# Side-chain changes in a minibinder against a conserved Pyrobaculum protein

The target is a Pyrobaculum protein annotated as "Conserved within P. aerophilum", or possibly one domain of it.

Target sequence: MRKYVILLGIGGVGKTTLVYRLAGIVNPPAPTKRPGIYRVFAKGEWYYILDVPGQYVNDIVDTVSRIIHIFFDRALLVYDLTRADTLYALYEIAEKLCLYHKCLSAAEIWVVGNKRDLAARLGVEHKPDLSKLNAQRYVKISAIYDPLERLMELLP

Starting minibinder, 86 residues: MATREEVIEEVRRLAREALRAGGDVREEKDDIIFAYEMSAYGVDPHWSGPDDPEIRAKAEAIRRLPEDEREEIARAAREARRRVRR

Predicted structure:
């Protein structure tokens, strides 16, 4: 039985890097602007991971509206710890999804603050308001540097 | 080049095969139906493991179809997957 995960967040936050790490993709193909769905074997189980790219919040919301019939076991709302605008984009995504749907229907919603390595170097870290995102967990990672086993803990 | 009708017929055949076989074969057939459904929504399927060039080519052909035909394919795939996953 396959488990379903969706990654949301505007461009530049490292979502695609995270997907490639989880999928074991060493030589990734040229970037595309279309959403991708990956079948990943991790922790003895199979996962579908939907990576929704979007430079604009409305593009992300539009894509999700087409697939709203899919129940996700976990939604990962990803932002860049060093960039407040990427966090504010998550608040806007969540608000707009609730306007068109009864909020994102997922078993669990986790917020992921990425680029922990950069945040440490710069001494900058933006903290989320989990209640605005209807999220149950907040996790800080480095998609580039954290060991794969730690990244796999993001999967349900 | 695949047509709407050819894709829908294949989706329904895969669903019948999945229901008849069960087990890992059901999951494999369901994976293919899901790849076609996602392609109809404009979502690229990235299956790890042995790629089937025929499935990839069909997924790309689906993305080029007019939106109304893609909607029909997606509806057929959703219906088929509901039966397989019951």
């Amino acid at each position: 039985m396959r488990k379903y995960v969706i990654l949301l967040g505007i461009g530049g936050v490292g979502k695609t890097t995270l997907v490639y790490r989880l999928a074991g993709i060493v030589n990734p193909p040229a970037p595309t602007k279309r959403p991708g769905i990956y079948r990943v074997f991790a922790k003895g189980e199979w996962y579908y991971i939907l990576d929704v790219p979007g430079q604009y919040v409305n593009d992300i919301v539009d894509t999700v509206s087409r697939i709203i019939h899919i129940f996700f076991d976990r939604a990962l709302l990803v932002y860049d710890l060093t960039r407040a605008d990427t966090l504010y984009a998550l608040y806007e995504i969540a608000e707009k999804l609730c306007l068109y749907h009864k909020c994102l229907s997922a078993a669990e919603i986790w917020v992921v603050g990425n680029k922990r390595d950069l945040a440490a170097r710069l001494g900058v870290e933006h903290k989320p308001d989990l209640s605005k995102l209807n999220a149950q967990r907040y996790v800080k990672i480095s998609a580039i540097y954290d060991p794969l086993e730690r990244l796999m803990e993001l999967l349900p | 080049m695949a047509t709407r009708e050819e894709v829908i017929e294949e989706v329904r055949r895969l669903a019948r095969e999945a229901l008849r076989a069960g087990g890992d074969v059901r999951e494999e057939k369901d994976d293919i139906i899901f790849a076609y459904e996602m392609s109809a929504y404009g979502v690229d399927p990235h299956w790890s493991g042995p790629d089937d060039p025929e499935i990839r080519a069909k997924a790309e052909a689906i993305r080029r179809l007019p939106e109304d035909e893609r909607e029909e394919i997606a509806r057929a795939a959703r219906e088929a997957r509901r039966r397989v996953r019951r």

The target's site centres on a strand running from Gly36 to Arg39. Ile37, Tyr4, Tyr48 and Ile70 form a largely hydrophobic patch, bordered by His69 and the positively charged Arg2, Arg34 and Arg39. The binder meets this surface mainly with its second helix and a short strand that pairs with the target's.

Every structure and outcome described here comes from computation, not from measurement. Each variant is made from the best design so far, called the incumbent, and compared with it.

## p.Arg81Lys

Arg81, in the binder's fourth helix, donates a hydrogen bond to target Tyr4. Lysine keeps the charge with a shorter reach.

The variant scores about level with the incumbent and is not kept. Lys81 has no steady target contact, but binder Arg85 picks up the bond to Tyr4, which may offset the loss.

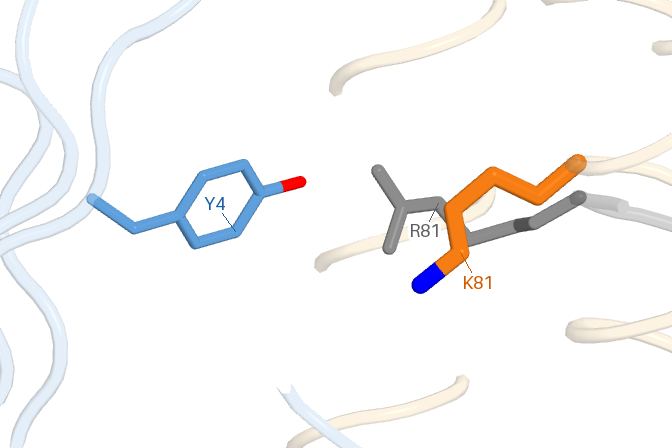
The p.Arg81Lys change, with the old side chain in gray, the new one in orange and target Tyr4 in blue. The close-ups each come from a single predicted structure, whose polar contacts are dashed; the text follows the consensus of the predictions, so the two can differ.

## p.Arg63Phe

In the binder's third helix, Arg63 lies against target Arg34, bringing like charges together. Phenylalanine substitutes a neutral ring.

The predicted effect is strongly positive, and this variant becomes the incumbent. Phe63 still rests on target Arg34, although binder Ser48 loses a hydrogen bond to the backbone of target Arg39. The likely benefit is that repulsion disappears while packing remains, since an aromatic face suits a guanidinium group.

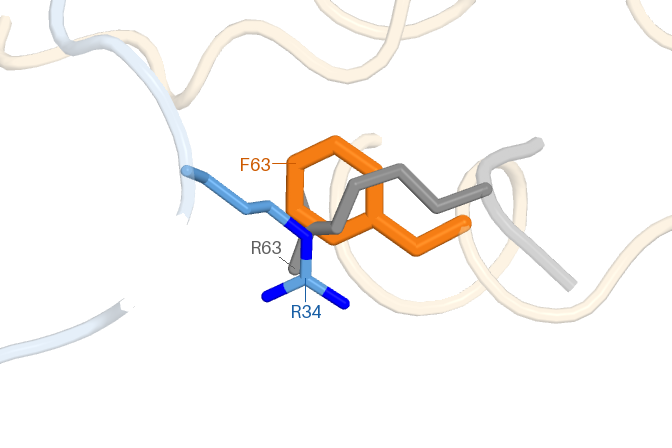
The p.Arg63Phe change beside target Arg34.

## p.Asp31Glu

Asp31, in the binder's second helix, forms salt bridges with target Arg2 and Arg39 and a hydrogen bond with target Tyr48. Glutamate adds a methylene group.

The modelled interaction gets much weaker. Glu31 keeps the same partners, but binder Glu37 loses its hydrogen bond to target His69. Fitting the longer side chain between the arginines may displace the helix.

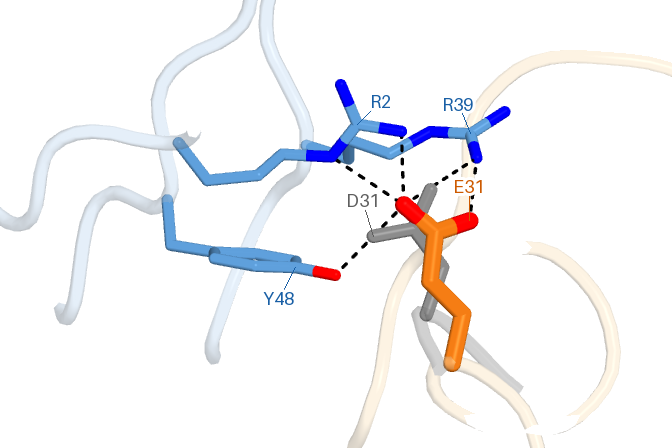
The p.Asp31Glu change among target Arg2, Arg39 and Tyr48.

## p.His46Val

His46, on the binder's strand, pairs through its backbone with target Ile37 and Arg39 and leans on target Tyr38. Its replacement, valine, is branched at the beta carbon.

This variant scores far below the incumbent. Val46 retains the Ile37 and Tyr38 contacts, but both it and binder Ser48 lose backbone bonds to target Arg39. Despite new polar contacts elsewhere, the end of the strand pairing appears to loosen.

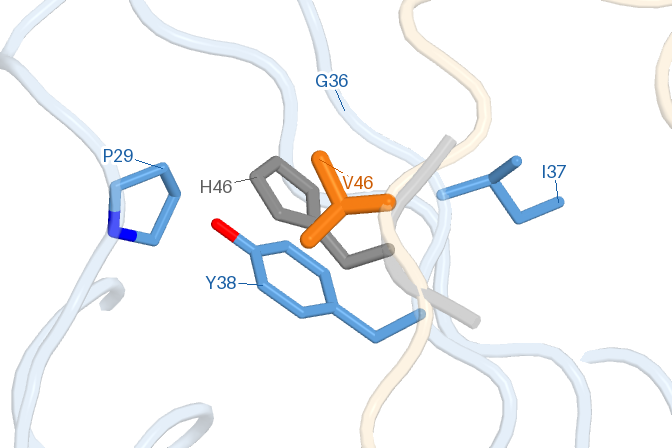
The p.His46Val change with target Pro29, Gly36, Ile37 and Tyr38.

## p.Thr3Ser

Thr3 sits in a loop at the binder's amino terminus, without steady target contact. Serine removes a methyl group.

The predicted effect is neutral, and the incumbent stays. Ser3 does not engage the target either, which probably explains the indifference.

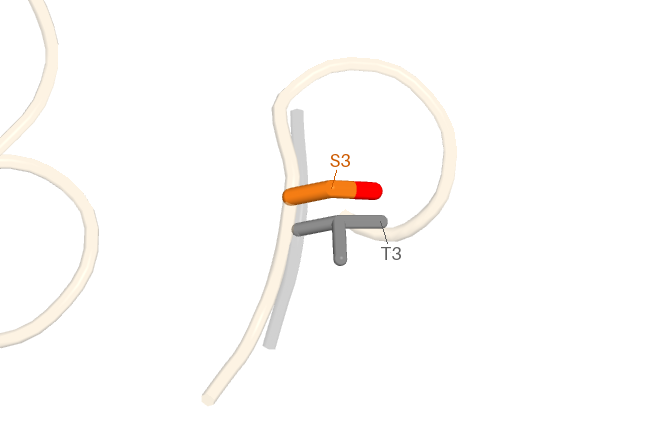
The p.Thr3Ser change, with no target residue near enough to draw.

## p.Phe34Leu

From the binder's second helix, Phe34 covers target Tyr4, Ile37, Tyr48 and Ile70. Leucine is also hydrophobic, but smaller and not aromatic.

The modelled interaction is essentially unchanged, so phenylalanine is retained. Leu34 reaches only the tyrosines, and some hydrogen bonds elsewhere are lost. Its remaining packing, together with a new salt bridge from binder Asp30 to target Arg2, may compensate.

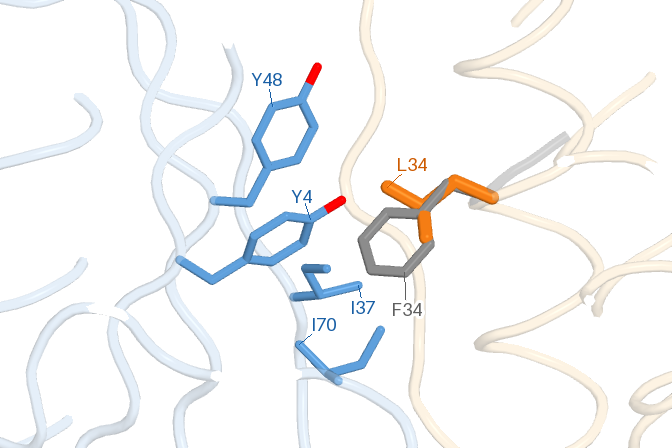
The p.Phe34Leu change against target Tyr4, Ile37, Tyr48 and Ile70.

## p.Phe34Gln

Here binder Phe34 gives way to glutamine, placing a polar amide over the same tyrosines and isoleucines.

The predicted effect is strongly negative. Gln34 touches both target tyrosines and hydrogen-bonds to Tyr4, while binder His46 and Ser48 lose backbone bonds to target Arg39. Leucine also gives up the isoleucine contacts, so the additional cost plausibly comes from polarity in a hydrophobic setting.

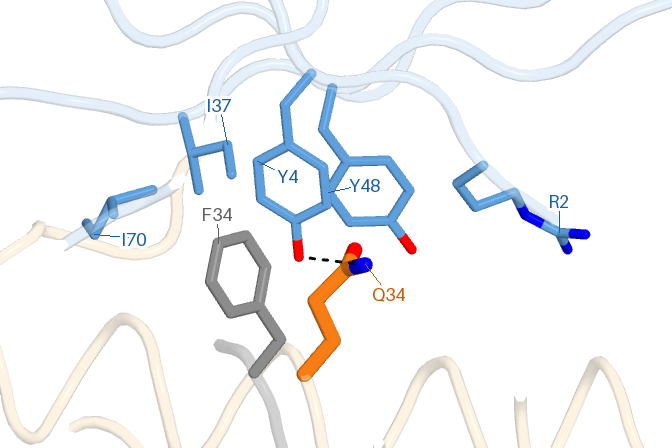
The p.Phe34Gln change with target Arg2, Tyr4, Ile37, Tyr48 and Ile70.

## p.Glu27Met

Glu27, in the binder's second helix, only grazes target Arg2 in the incumbent. Methionine trades its carboxylate for a flexible nonpolar end.

The result scores far below the incumbent. Met27 lies against target Arg2, but the backbone bonds from binder Tyr41 to target Arg66 and from binder Ser48 to target Arg39 disappear. An acid may help near this basic edge even without close contact, because charges attract at a distance.

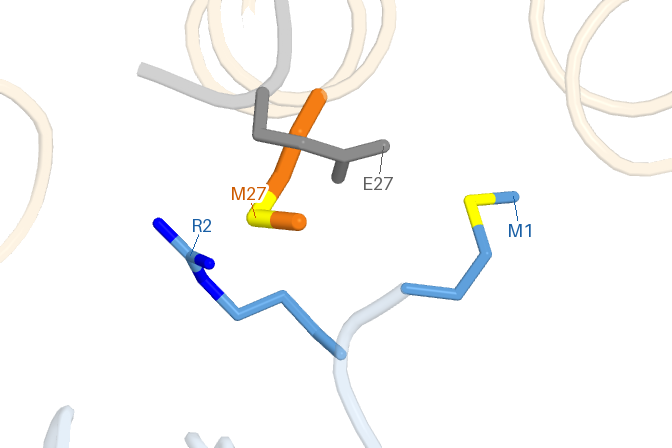
The p.Glu27Met change near target Met1 and Arg2.

## p.Phe34Trp

Tryptophan enlarges the ring that binder Phe34 presents to target Tyr4, Ile37, Tyr48 and Ile70.

A large negative effect is predicted. The binder cannot be placed reliably on the target, so no new contacts can be described. The indole may be too bulky for the space, but that remains conjecture.

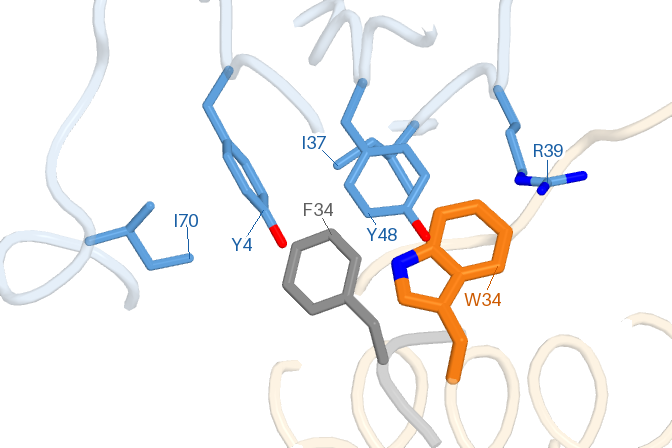
The p.Phe34Trp change with target Tyr4, Ile37, Arg39, Tyr48 and Ile70.

## p.Phe34Val

Valine puts a short, branched hydrocarbon where binder Phe34 spans the hydrophobic patch.

The modelled interaction becomes far weaker. Val34 touches only target Tyr48, and binder Glu37 loses its bond to target His69. Hydrophobicity alone seems insufficient: valine lacks the reach of leucine and is also less suited to a helix.

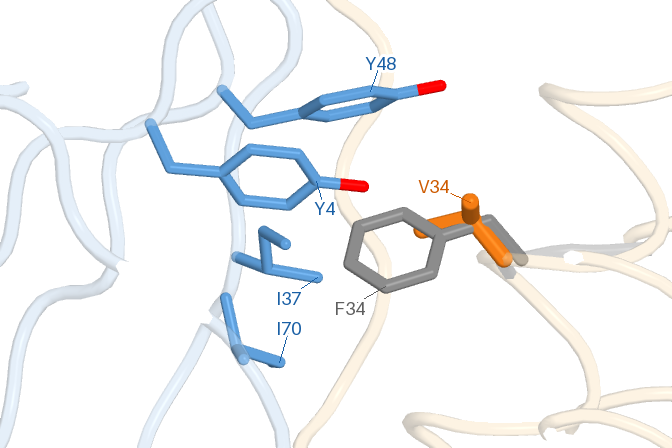
The p.Phe34Val change facing target Tyr4, Ile37, Tyr48 and Ile70.

## p.Phe34Asp

Aspartate replaces binder Phe34 with a short, charged side chain facing the same patch.

This variant also scores far below the incumbent. Asp34 hydrogen-bonds to target Tyr4 but keeps none of the ring's packing, and several hydrogen bonds elsewhere vanish. Stripping water from a carboxylate probably costs more than the new bond returns.

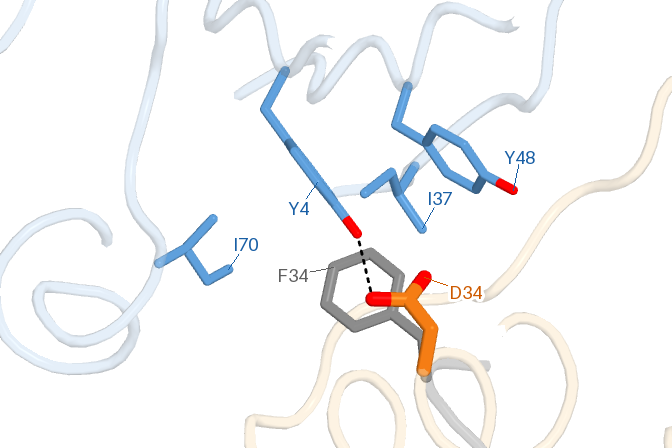
The p.Phe34Asp change beside target Tyr4, Ile37, Tyr48 and Ile70.

## p.Arg81Ser

Binder Arg81, the hydrogen-bond partner of target Tyr4, now becomes a small, uncharged serine.

The predicted effect is large and negative. Ser81 makes no lasting target contact, and binder Glu37, Trp47 and Ser48 each lose an interaction. Unlike in the lysine variant, binder Arg85 does not step in, suggesting that a bond to Tyr4, a long basic side chain here, or both are important.

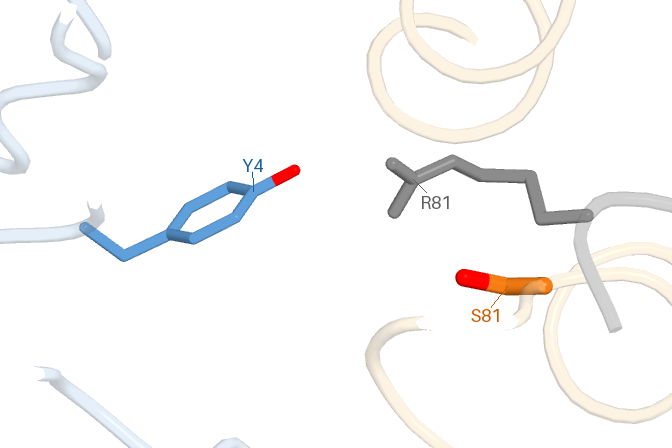
The p.Arg81Ser change near target Tyr4.

## p.Trp47Val

Trp47, in the loop after the binder's strand, nestles against target Ile37, Arg39 and Tyr48. Valine removes most of its bulk.

The modelled interaction weakens greatly. Val47 contacts target Gly36 and Tyr38 instead, the binder shifts, and binder Asp44 loses its backbone pairing with target Ile37. A large side chain here probably helps hold the strand in position.

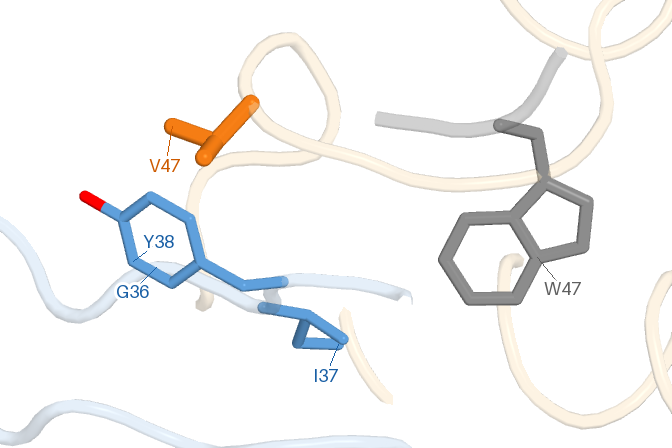
The p.Trp47Val change with target Gly36, Ile37 and Tyr38, the old binder superimposed on the new pose.

## p.Arg78Asn

In the binder's fourth helix, Arg78 rests against target His69. Asparagine is shorter and neutral.

The variant scores far below the incumbent. Asn78 still touches His69 and bonds to its backbone, but the pose shifts, and binder Glu37, Tyr41 and Asp44 lose hydrogen bonds to the target. The local gain apparently comes at the expense of the wider fit.

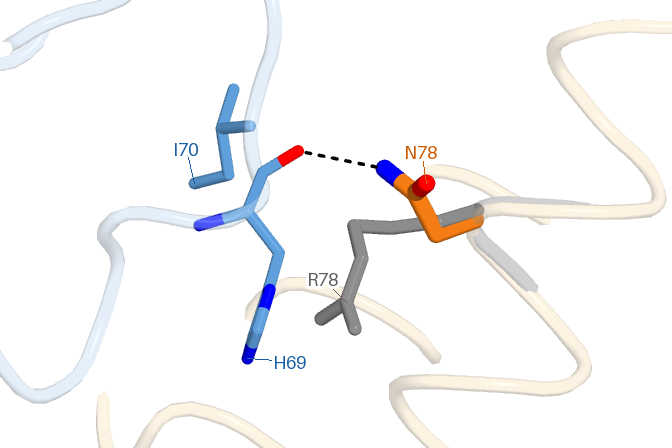
The p.Arg78Asn change with target His69 and Ile70, the old binder overlaid on the new pose.

## p.Tyr41Phe

Tyr41, in the binder's second helix, lies against target Ile67 and His69, hydrogen-bonds to His69, and bonds through its backbone to target Arg66. Phenylalanine lacks only the hydroxyl.

The predicted effect is sharply negative. Phe41 preserves the packing but makes neither hydrogen bond. The hydroxyl likely anchors this part of the helix, indirectly supporting the backbone contact as well.

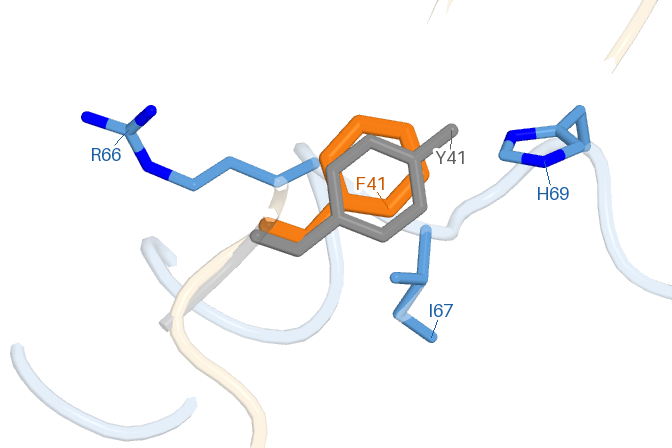
The p.Tyr41Phe change among target Arg66, Ile67 and His69.

## p.Trp47Phe

Phenylalanine offers a smaller aromatic ring where binder Trp47 meets target Ile37, Arg39 and Tyr48.

The modelled interaction gets stronger, and this variant, which also carries p.Arg63Phe, becomes the incumbent. Phe47 keeps the same partners, and binder Asp31 now packs against target Tyr48. The compact ring may let its neighbours settle closer while still filling a space that valine cannot.

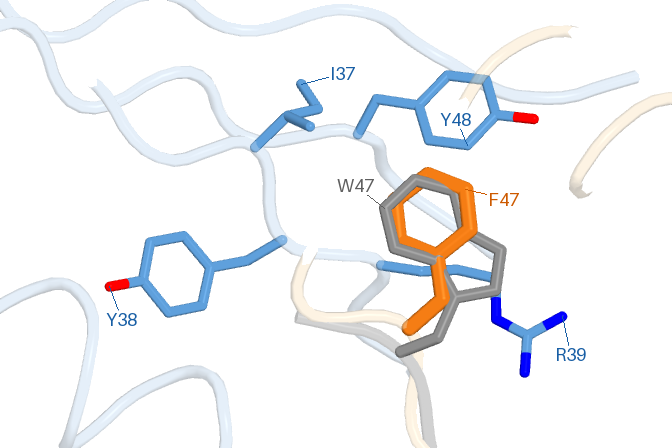
The p.Trp47Phe change against target Ile37, Tyr38, Arg39 and Tyr48.

## p.Ser48Pro

The backbone of binder Ser48, in the same loop, hydrogen-bonds to target Arg39. Proline restricts the backbone and has no amide hydrogen.

This variant scores below the incumbent. Pro48 has no steady target contact, and binder His46 also loses its pairing with Arg39. Proline probably disfavors the loop geometry that these bonds require.

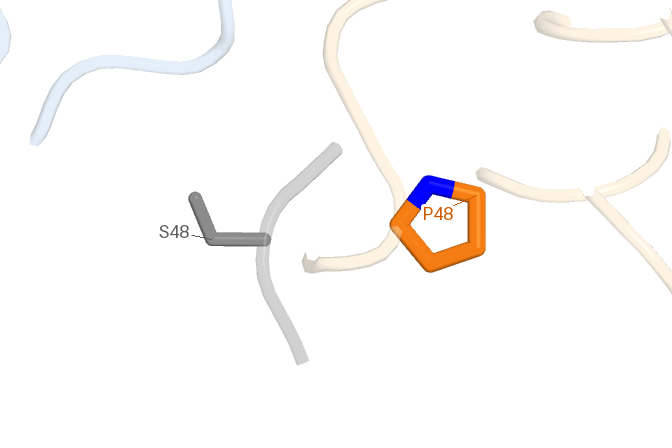
The p.Ser48Pro change, with the old binder superimposed on the new pose and no target residue near enough to draw.

## p.Val11Ile

Val11, in the binder's first helix, has no persistent contact with the target. Isoleucine adds one carbon.

The variant scores about the same as the incumbent and is not adopted. Ile11 likewise stays out of the interface, and the loss of packing between binder Asp31 and target Tyr48 has little apparent cost.

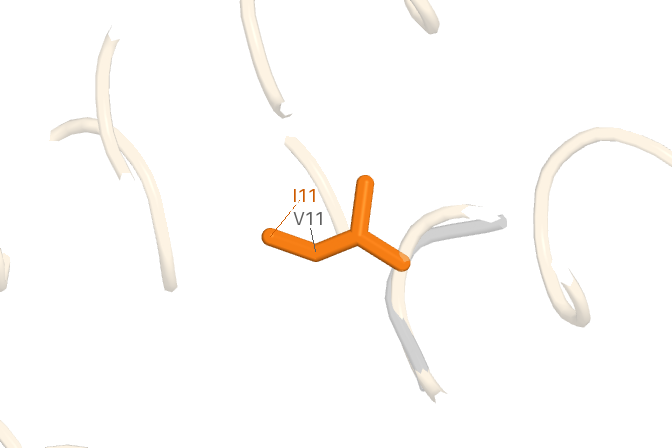
The p.Val11Ile change, with no target residue in drawing range.

## The resulting design

The best design carries p.Trp47Phe/p.Arg63Phe. It scores far above the starting design, and its interface is predicted with confidence.

Final sequence: MATREEVIEEVRRLAREALRAGGDVREEKDDIIFAYEMSAYGVDPHFSGPDDPEIRAKAEAIFRLPEDEREEIARAAREARRRVRR

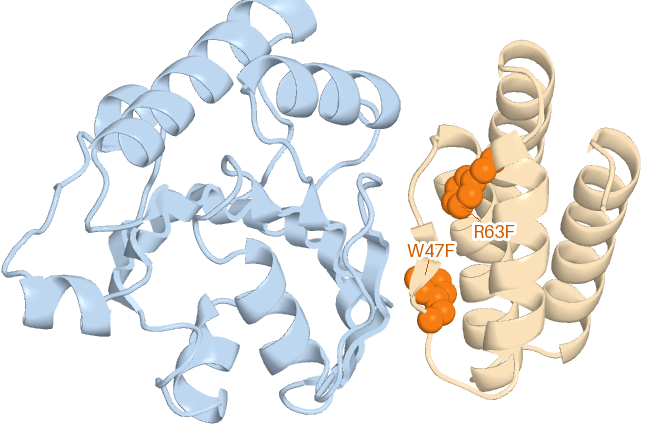
The whole complex, with the target in pale blue, the binder in pale orange and the side chains of p.Trp47Phe/p.Arg63Phe as orange spheres.

## What this target wants from a binder

The predictions favor a binder strand whose Asp44 and His46 pair with the target backbone at Pro35, Ile37 and Arg39, supported by the backbone of binder Ser48. Around it, binder Phe34, Met38, Val43 and Phe47 cover target Ile37 and its neighbours. Binder position 34 suits phenylalanine or leucine, whereas tryptophan, valine, glutamine and aspartate fare much worse. Position 47 suits an aromatic ring, with phenylalanine ahead of tryptophan.

At the rim, the predictions favor a short acid at binder position 31, between target Arg2 and Arg39, with binder Glu27 nearby. Opposite target Arg34, they prefer phenylalanine to arginine at binder position 63. Binder Tyr41 and Arg78 suit the region around target His69, and binder position 81, near target Tyr4, accepts arginine or lysine.

The predictions argue against placing a positive charge on target Arg34, putting polar groups at the centre of the hydrophobic patch, removing the hydroxyl of binder Tyr41, or using small side chains at binder positions 47, 78 and 81. They also disfavor valine at binder position 46 and proline at 48, both of which cost backbone bonds to target Arg39.